# Side-chain changes in a minibinder against an Actinomycetes ASCH domain-containing protein

One leucine on a strand of the target offers a binder two things at once: a nonpolar side chain to pack against and a backbone available for hydrogen bonding. The target is an ASCH domain-containing protein from Actinomycetes, possibly represented here by a single domain.

Target sequence: MNSPQASRPLAAPDHEAARALWDQYAQVHPAAASASPDFLVDQFGDHAELADELLDLVRAGHKTATASLLSEYVWEGEAPPGIGAHTVFCDGDGDPRVIVRTTGLALAGFTDVDADHAWAEGEGDRSLAHWRTEHRRFWERVCAAAGRSFSPDMEVLMERFEVVWSDAEG

Starting binder, 80 residues: EWEEEIDDFFILLLKLLLLRKSGGTLTEDDKNPKLIKIKKEVRKILKEFNEKFKDEDESEFRYKFYEWVKKKYGISEEER

A model of the two together, with the target as the first chain:
Amino acid sequence: MNSPQASRPLAAPDHEAARALWDQYAQVHPAAASASPDFLVDQFGDHAELADELLDLVRAGHKTATASLLSEYVWEGEAPPGIGAHTVFCDGDGDPRVIVRTTGLALAGFTDVDADHAWAEGEGDRSLAHWRTEHRRFWERVCAAAGRSFSPDMEVLMERFEVVWSDAEG
Amino acid sequence: EWEEEIDDFFILLLKLLLLRKSGGTLTEDDKNPKLIKIKKEVRKILKEFNEKFKDEDESEFRYKFYEWVKKKYGISEEER
Repeated sequence: MNSPQASRPLAAPDHEAARALWDQYAQVHPAAASASPDFLVDQFGDHAELADELLDLVRAGHKTATASLLSEYVWEGEAPPGIGAHTVFCDGDGDPRVIVRTTGLALAGFTDVDADHAWAEGEGDRSLAHWRTEHRRFWERVCAAAGRSFSPDMEVLMERFEVVWSDAEG
Repeated sequence: EWEEEIDDFFILLLKLLLLRKSGGTLTEDDKNPKLIKIKKEVRKILKEFNEKFKDEDESEFRYKFYEWVKKKYGISEEER
């Protein structure tokens, strides 16, 4: 068994706690919440340590963007968040920590993602080179898990967001 | 109706593809002339799809719409 390569799996999001965090937000900012009252519940990355790391960057104000493969939405028959959509992000243990609001969306081929996006993702040294290396690795895992192969020609959905609420612990 | 079978994802996809041609980002700026033009173009494209596929089984609209958009706008995916 390859324990050094194994990662702690994501724990399922606590939807009851996510609703509770949403209710706190809605009580303090009722106009903002009612403008887009449905919310998504999600986690960053594909394993618990990565989810924790990326969420910490969001909480610190360093990460204001994220990215996904367009194909993932097609494979799963799911929609990405639209402009103004609220998402509750949970950490790797499934505990909700922040609510974000989607403020921008754009498509680019993987090789066309630019340095401004990489900087906004806030990861590593914030360079485009680092972003490309880590996201290629990540999406190779995502595609393999779906029984598919990653190609640099694939379309990337780039998302910008703002934090509108954080849990009190934070 | 067929409009209920074309969910918000595919409408969003069309907006993003049309914005990509001009290097734009979709935002909340509802006064953006580029976004206003794109909304009109999306309506035109949806009418075109409906005319082309209206006699098809509605359960296939999601797949047919994606394949049509992919071919029309050059979305890159791994081919089998």

That leucine, target L105, shares the site with a helix bearing L70 and V74 and a loop bearing P80. Each trial makes changes to the best binder so far, called the template. However plausible, all structures and binding effects described here are computed rather than measured.

(1) The first change is T to E at position 25, a loop residue resting on target G104, L105 and A106. The sequence containing it is predicted to bind about as tightly as the template, which is retained. E25 touches only A106 of these, while binder E28 gains contact with target T103, so small losses and gains may cancel.

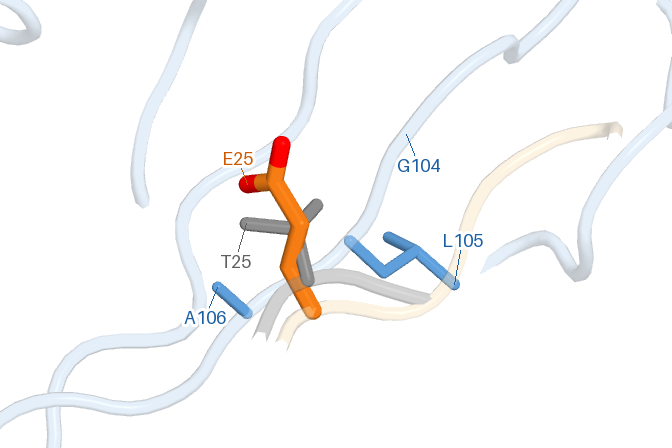
T to E at position 25, with the old side chain gray, the new one orange and target G104, L105 and A106 blue. Dashes in these pictures mark polar contacts in a single prediction; the description keeps to bonds found in a majority of the models.

(2) L to F at position 12 is paired with L to I at position 26. Both leucines touch target L105, the first also meeting target P80 and the second target I83. The resulting complex is likely far looser than with the template. No reliable binding pose emerges; side-chain shape may matter here, but this trial cannot separate the two positions.

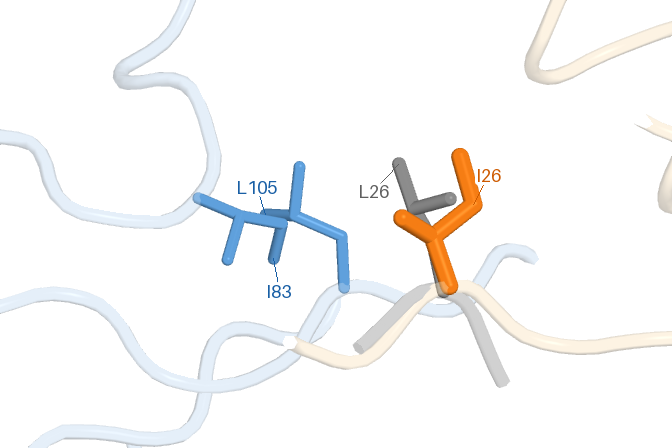
L to I at position 26, beside target I83 and L105.

(3) E to L at position 77 alters a residue in the binder's C-terminal loop that has no consistent target contact. Scoring suggests better binding, and this design becomes the template. L77 lies against target L70, S71 and V74. Binder I75 now meets target E155, and binder E78 forms backbone hydrogen bonds with target S71 and W75. Leucine probably suits this largely nonpolar helix surface better than a carboxylate, helping the surrounding loop settle.

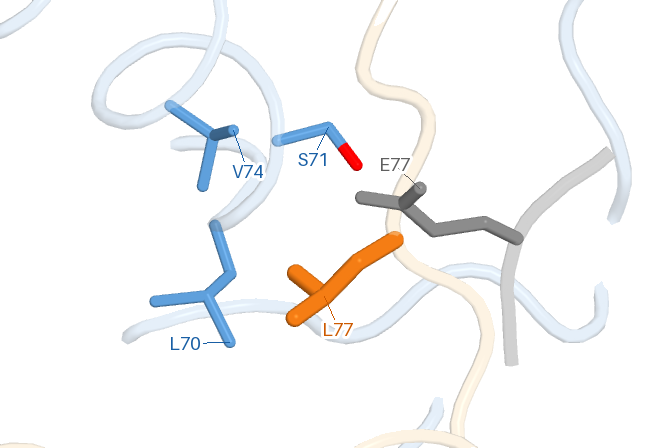
E to L at position 77, beside target L70, S71 and V74.

(4) T to E at position 25 returns with S to K at position 59. T25 lies along target G104 to A106, whereas S59, in the third helix, has no lasting contact. The sequence containing both is predicted to bind more tightly, and both are carried forward. E25 keeps the strand contacts and adds a salt bridge to target R160, while K59 remains unengaged. The bridge is a plausible cause, but E25 alone makes little difference in the earlier template, so neither change can take the credit.

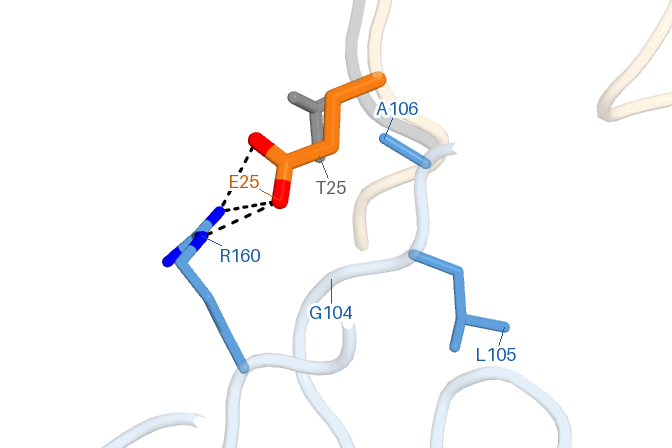
T to E at position 25, with target G104, L105, A106 and R160.

(5) L to F at position 12 is now made alone, where the first helix meets target P80 and L105. The modelled complex is far looser than with the template. The binder cannot be placed with confidence, perhaps because an aromatic ring is too bulky for the space leucine fills. This change could by itself account for trial 2.

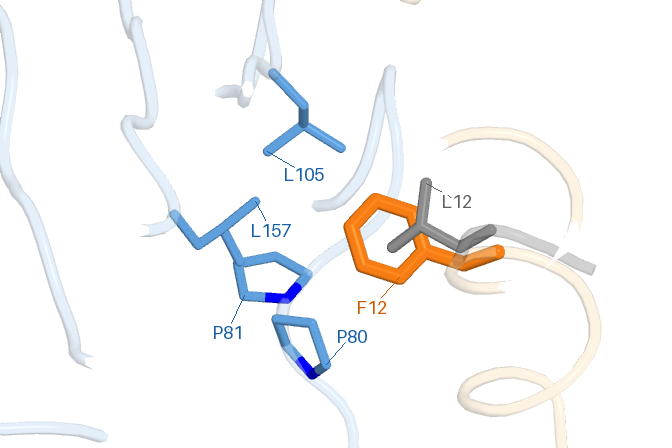
L to F at position 12, among target P80, P81, L105 and L157.

(6) R to N at position 20 accompanies Y to G at position 66. R20 leans on target L107 and forms a salt bridge with target E155; Y66 covers target V74. Scoring suggests much poorer binding, with no dependable pose. Asparagine lacks arginine's reach and charge, and glycine removes a ring while tending to destabilize helices, so either could be responsible.

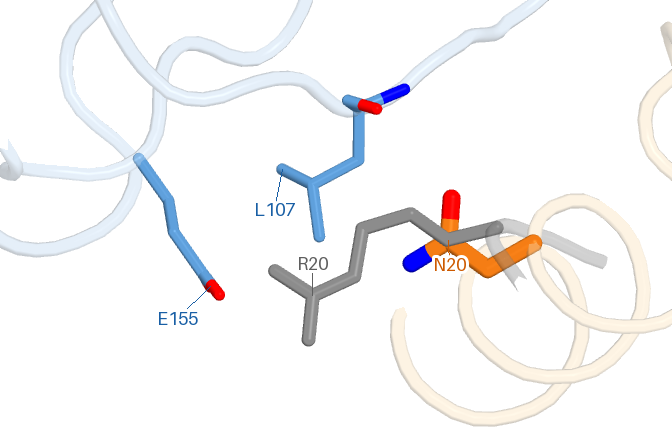
R to N at position 20, near target L107 and E155.

(7) L to G at position 26 is combined with Y to E at position 66. L26 touches target I83 and L105 and hydrogen-bonds to the latter, backbone to backbone; Y66 meets target V74. This sequence is predicted to bind far more loosely. Its placement is uncertain, and the loss of nonpolar packing at either position could explain the result.

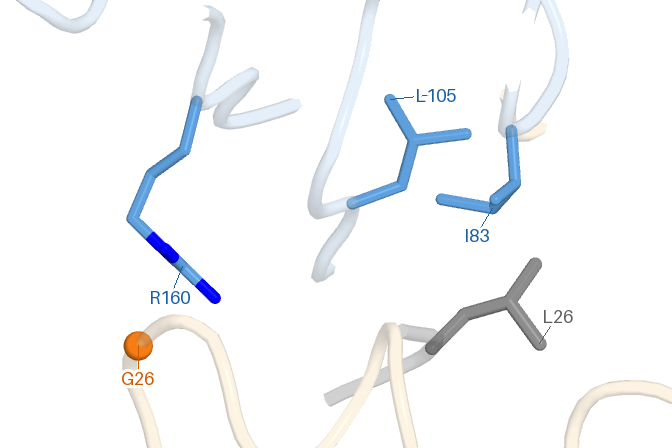
L to G at position 26, overlaid on the earlier design's pose, with target I83, L105 and R160.

(8) S to Y at position 76 joins R to Q at position 80. S76 touches target D153, while R80 hydrogen-bonds to the backbone of target A146 and sits near the like charge of target R148. The complex is likely about as tight as with the template, which stays. Y76 spreads over target S151, D153 and M154, and Q80 rests against target R148 without the hydrogen bond. Added packing and relieved repulsion may offset that loss.

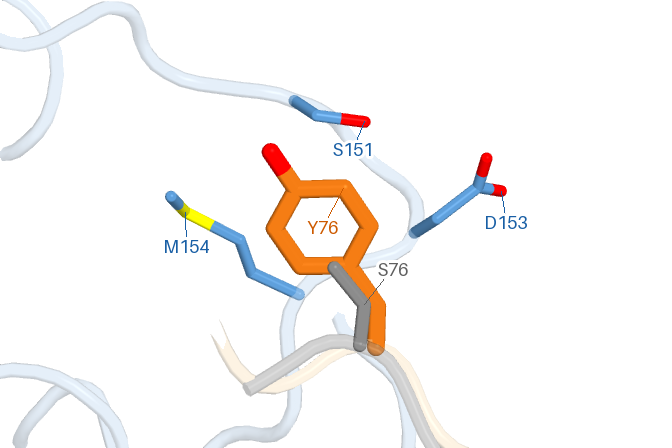
S to Y at position 76, beside target S151, D153 and M154.

(9) L to F at position 12 comes with R to G at position 80. The leucine contacts target P80 and L105, and the arginine bonds to target A146. Scoring suggests much poorer binding, and no convincing pose is found. Given trial 5, the phenylalanine is probably sufficient, leaving the glycine's effect unknown.

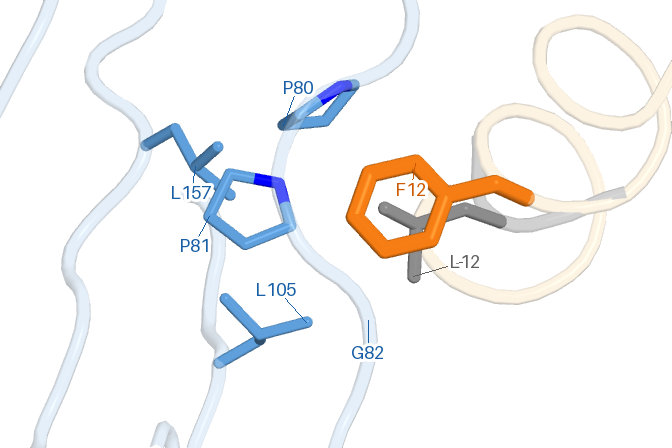
L to F at position 12, with target P80, P81, G82, L105 and L157.

(10) L to D at position 12 and L to V at position 26 replace two leucines that share target L105. The modelled complex is far looser than with the template and has no well-defined arrangement. Aspartate would bring a charge against nonpolar surface, and valine has less reach than leucine; both may contribute.

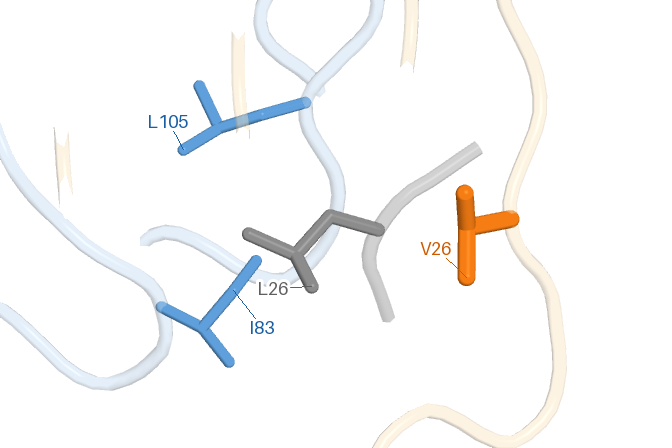
L to V at position 26, overlaid on the earlier design's pose, with target I83 and L105.

(11) S to G at position 76 removes the side chain next to target D153. The sequence containing it is predicted to bind more loosely. G76 only grazes target D153, M154 and E155, and binder E78 loses its backbone hydrogen bond to target S71. Since tyrosine is tolerated in trial 8, the cause may be glycine's flexibility rather than a specific need for serine.

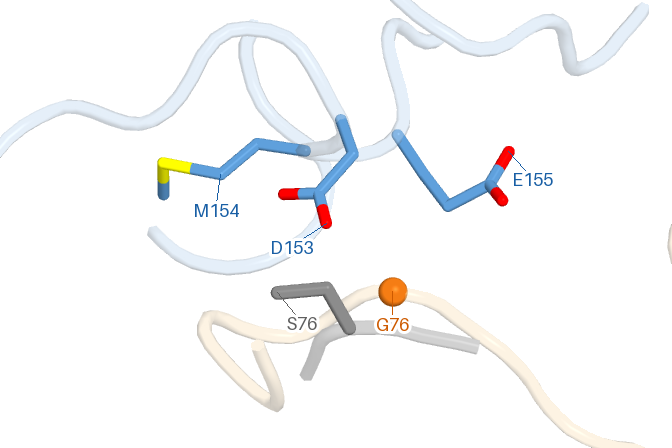
S to G at position 76, near target D153, M154 and E155.

(12) L to E at position 16 is made with E to Y at position 79. L16 sits on target L105 and L107; E79 touches target V74 and makes a backbone hydrogen bond with target R148. The complex is expected to be far looser than with the template. No trustworthy pose remains. Burying a carboxylate against two leucines is probably costly, although the tyrosine may also play a part.

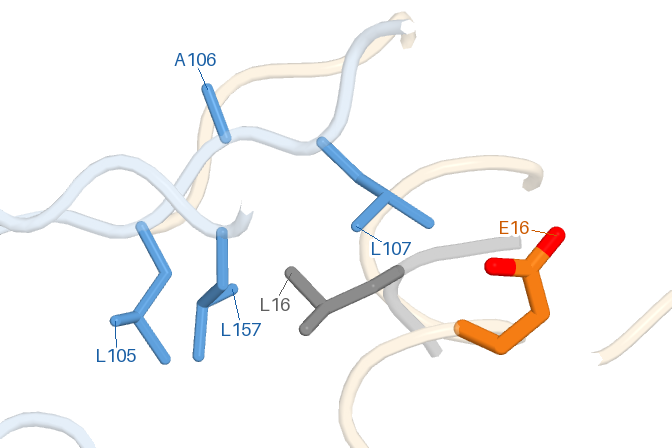
L to E at position 16, with target L105, A106, L107 and L157.

(13) L to Q at position 16 and L to V at position 17 alter neighbors that both contact target L107, the former also reaching target L105. Scoring suggests much poorer binding, and the pose is unresolved. Glutamine, like glutamate, is polar for this surface, while valine is shorter than leucine and less suited to a helix. Either might weaken the interface.

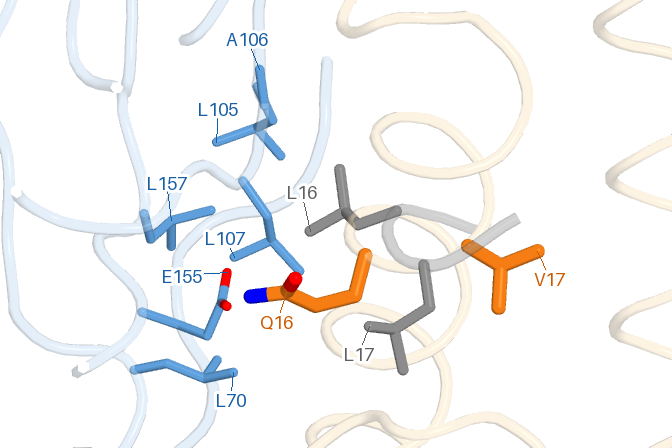
L to Q at position 16 and L to V at position 17, overlaid on the earlier design's pose, with target L70, L105 and L107.

(14) F to K at position 9 replaces a ring nestled among target L70, Y73, A79 and P80. This sequence is predicted to bind far more loosely. K9 hydrogen-bonds to the backbone of target G77 but retains only A79 of the ring's partners. Binder R20 gains packing against target E155, while the C-terminal loop loses contacts with target D153 and S71. The new bond apparently cannot replace the ring's fit.

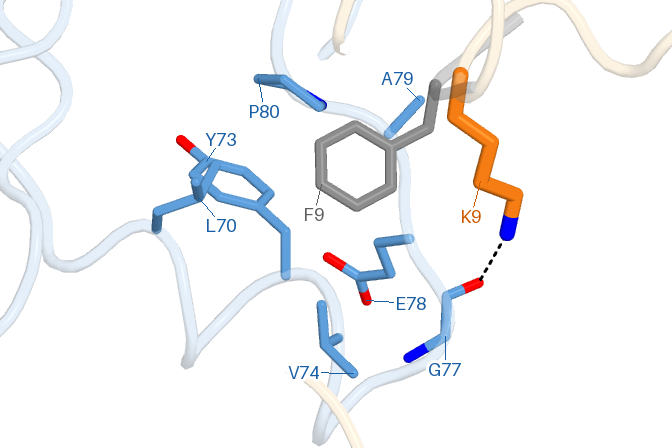
F to K at position 9, among target L70, Y73, G77, A79 and P80.

(15) L to P at position 77 is paired with E to I at position 78. L77 covers target L70 and V74, and binder E78 makes backbone hydrogen bonds with target S71 and W75. The modelled complex is far looser than with the template. Neither new residue keeps a stable contact, though binder R20 gains packing against target E155. Proline may bend the loop away, but its effect is not isolated from that of isoleucine.

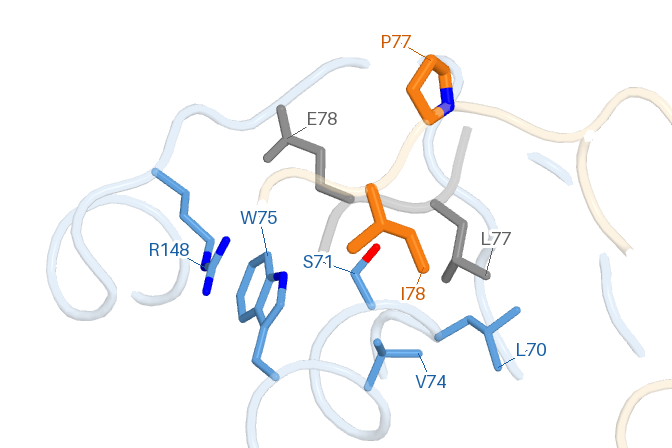
L to P at position 77 and E to I at position 78, with target L70, S71, V74 and W75.

(16) L to I at position 26 is made alone, at the residue touching target I83 and L105. Scoring suggests poorer binding. I26 still meets I83 and keeps the backbone hydrogen bond to L105, but no longer packs against that leucine. Binder L16 gains contact with target A106, and binder E78 loses its bond to target S71. Branching closer to the backbone seems to fit less well, despite similar size and hydrophobicity.

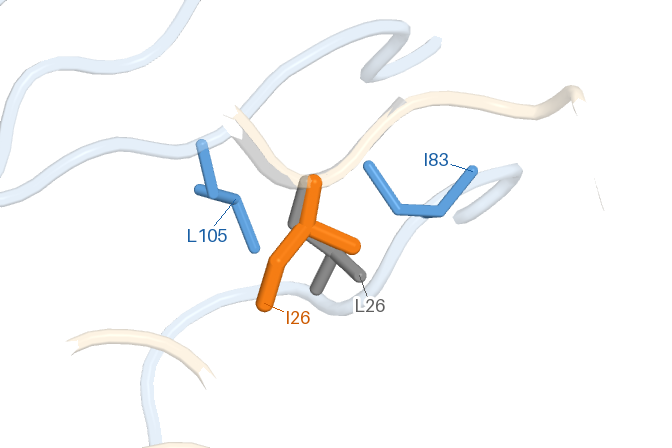
L to I at position 26, next to target I83 and L105.

(17) F to W at position 9 accompanies L to Q at position 17. F9 contacts target L70, Y73, A79 and P80, and L17 contacts target L107. The sequence containing both is predicted to bind far more loosely. W9 keeps only A79 and P80, Q17 still meets L107, and the binder shifts, parting its Y66, I75 and S76 from target V74, E155 and D153, respectively. The larger ring may not fit, though glutamine could share responsibility.

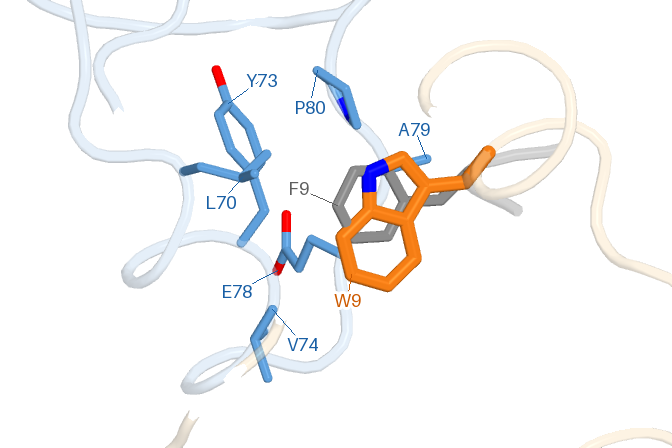
F to W at position 9, among target L70, Y73, A79 and P80.

The best design overall is that of trial 4, which is predicted to bind far better than the start and has a confidently modelled interface. It carries E to L at position 77, T to E at position 25 and S to K at position 59.

Final binder: EWEEEIDDFFILLLKLLLLRKSGGELTEDDKNPKLIKIKKEVRKILKEFNEKFKDEDEKEFRYKFYEWVKKKYGISLEER

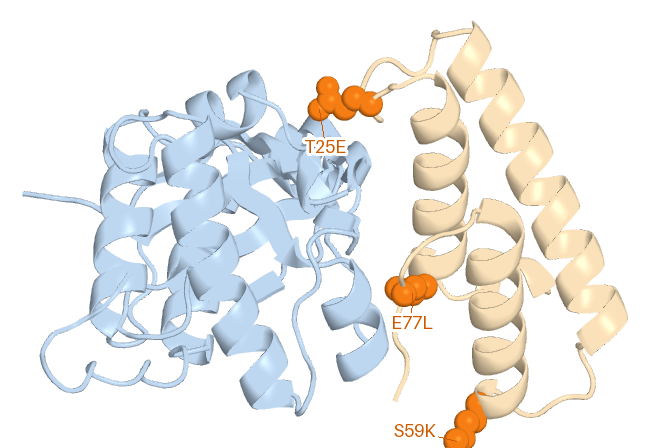
The whole final complex, with the target pale blue, the binder pale orange and side chains that differ from the start as orange spheres.

The predictions favor a closely fitted nonpolar face on the binder's first helix: phenylalanine at position 9 against target L70, Y73, A79 and P80, and leucine at position 12 against target P80 and L105. In the loops, they favor leucine at position 26, which meets target L105 with both side chain and backbone, and leucine at position 77 against target L70 and V74. Evidence from paired changes, and therefore less certain, supports binder L16 and L17 on target L107, Y66 on target V74, and salt bridges from R20 and E25 to target E155 and R160. The predictions disfavor lysine at position 9, phenylalanine at 12, isoleucine at 26 and glycine at 76. More tentatively, they argue against polar residues on the nonpolar face, tryptophan at 9 and proline at 77.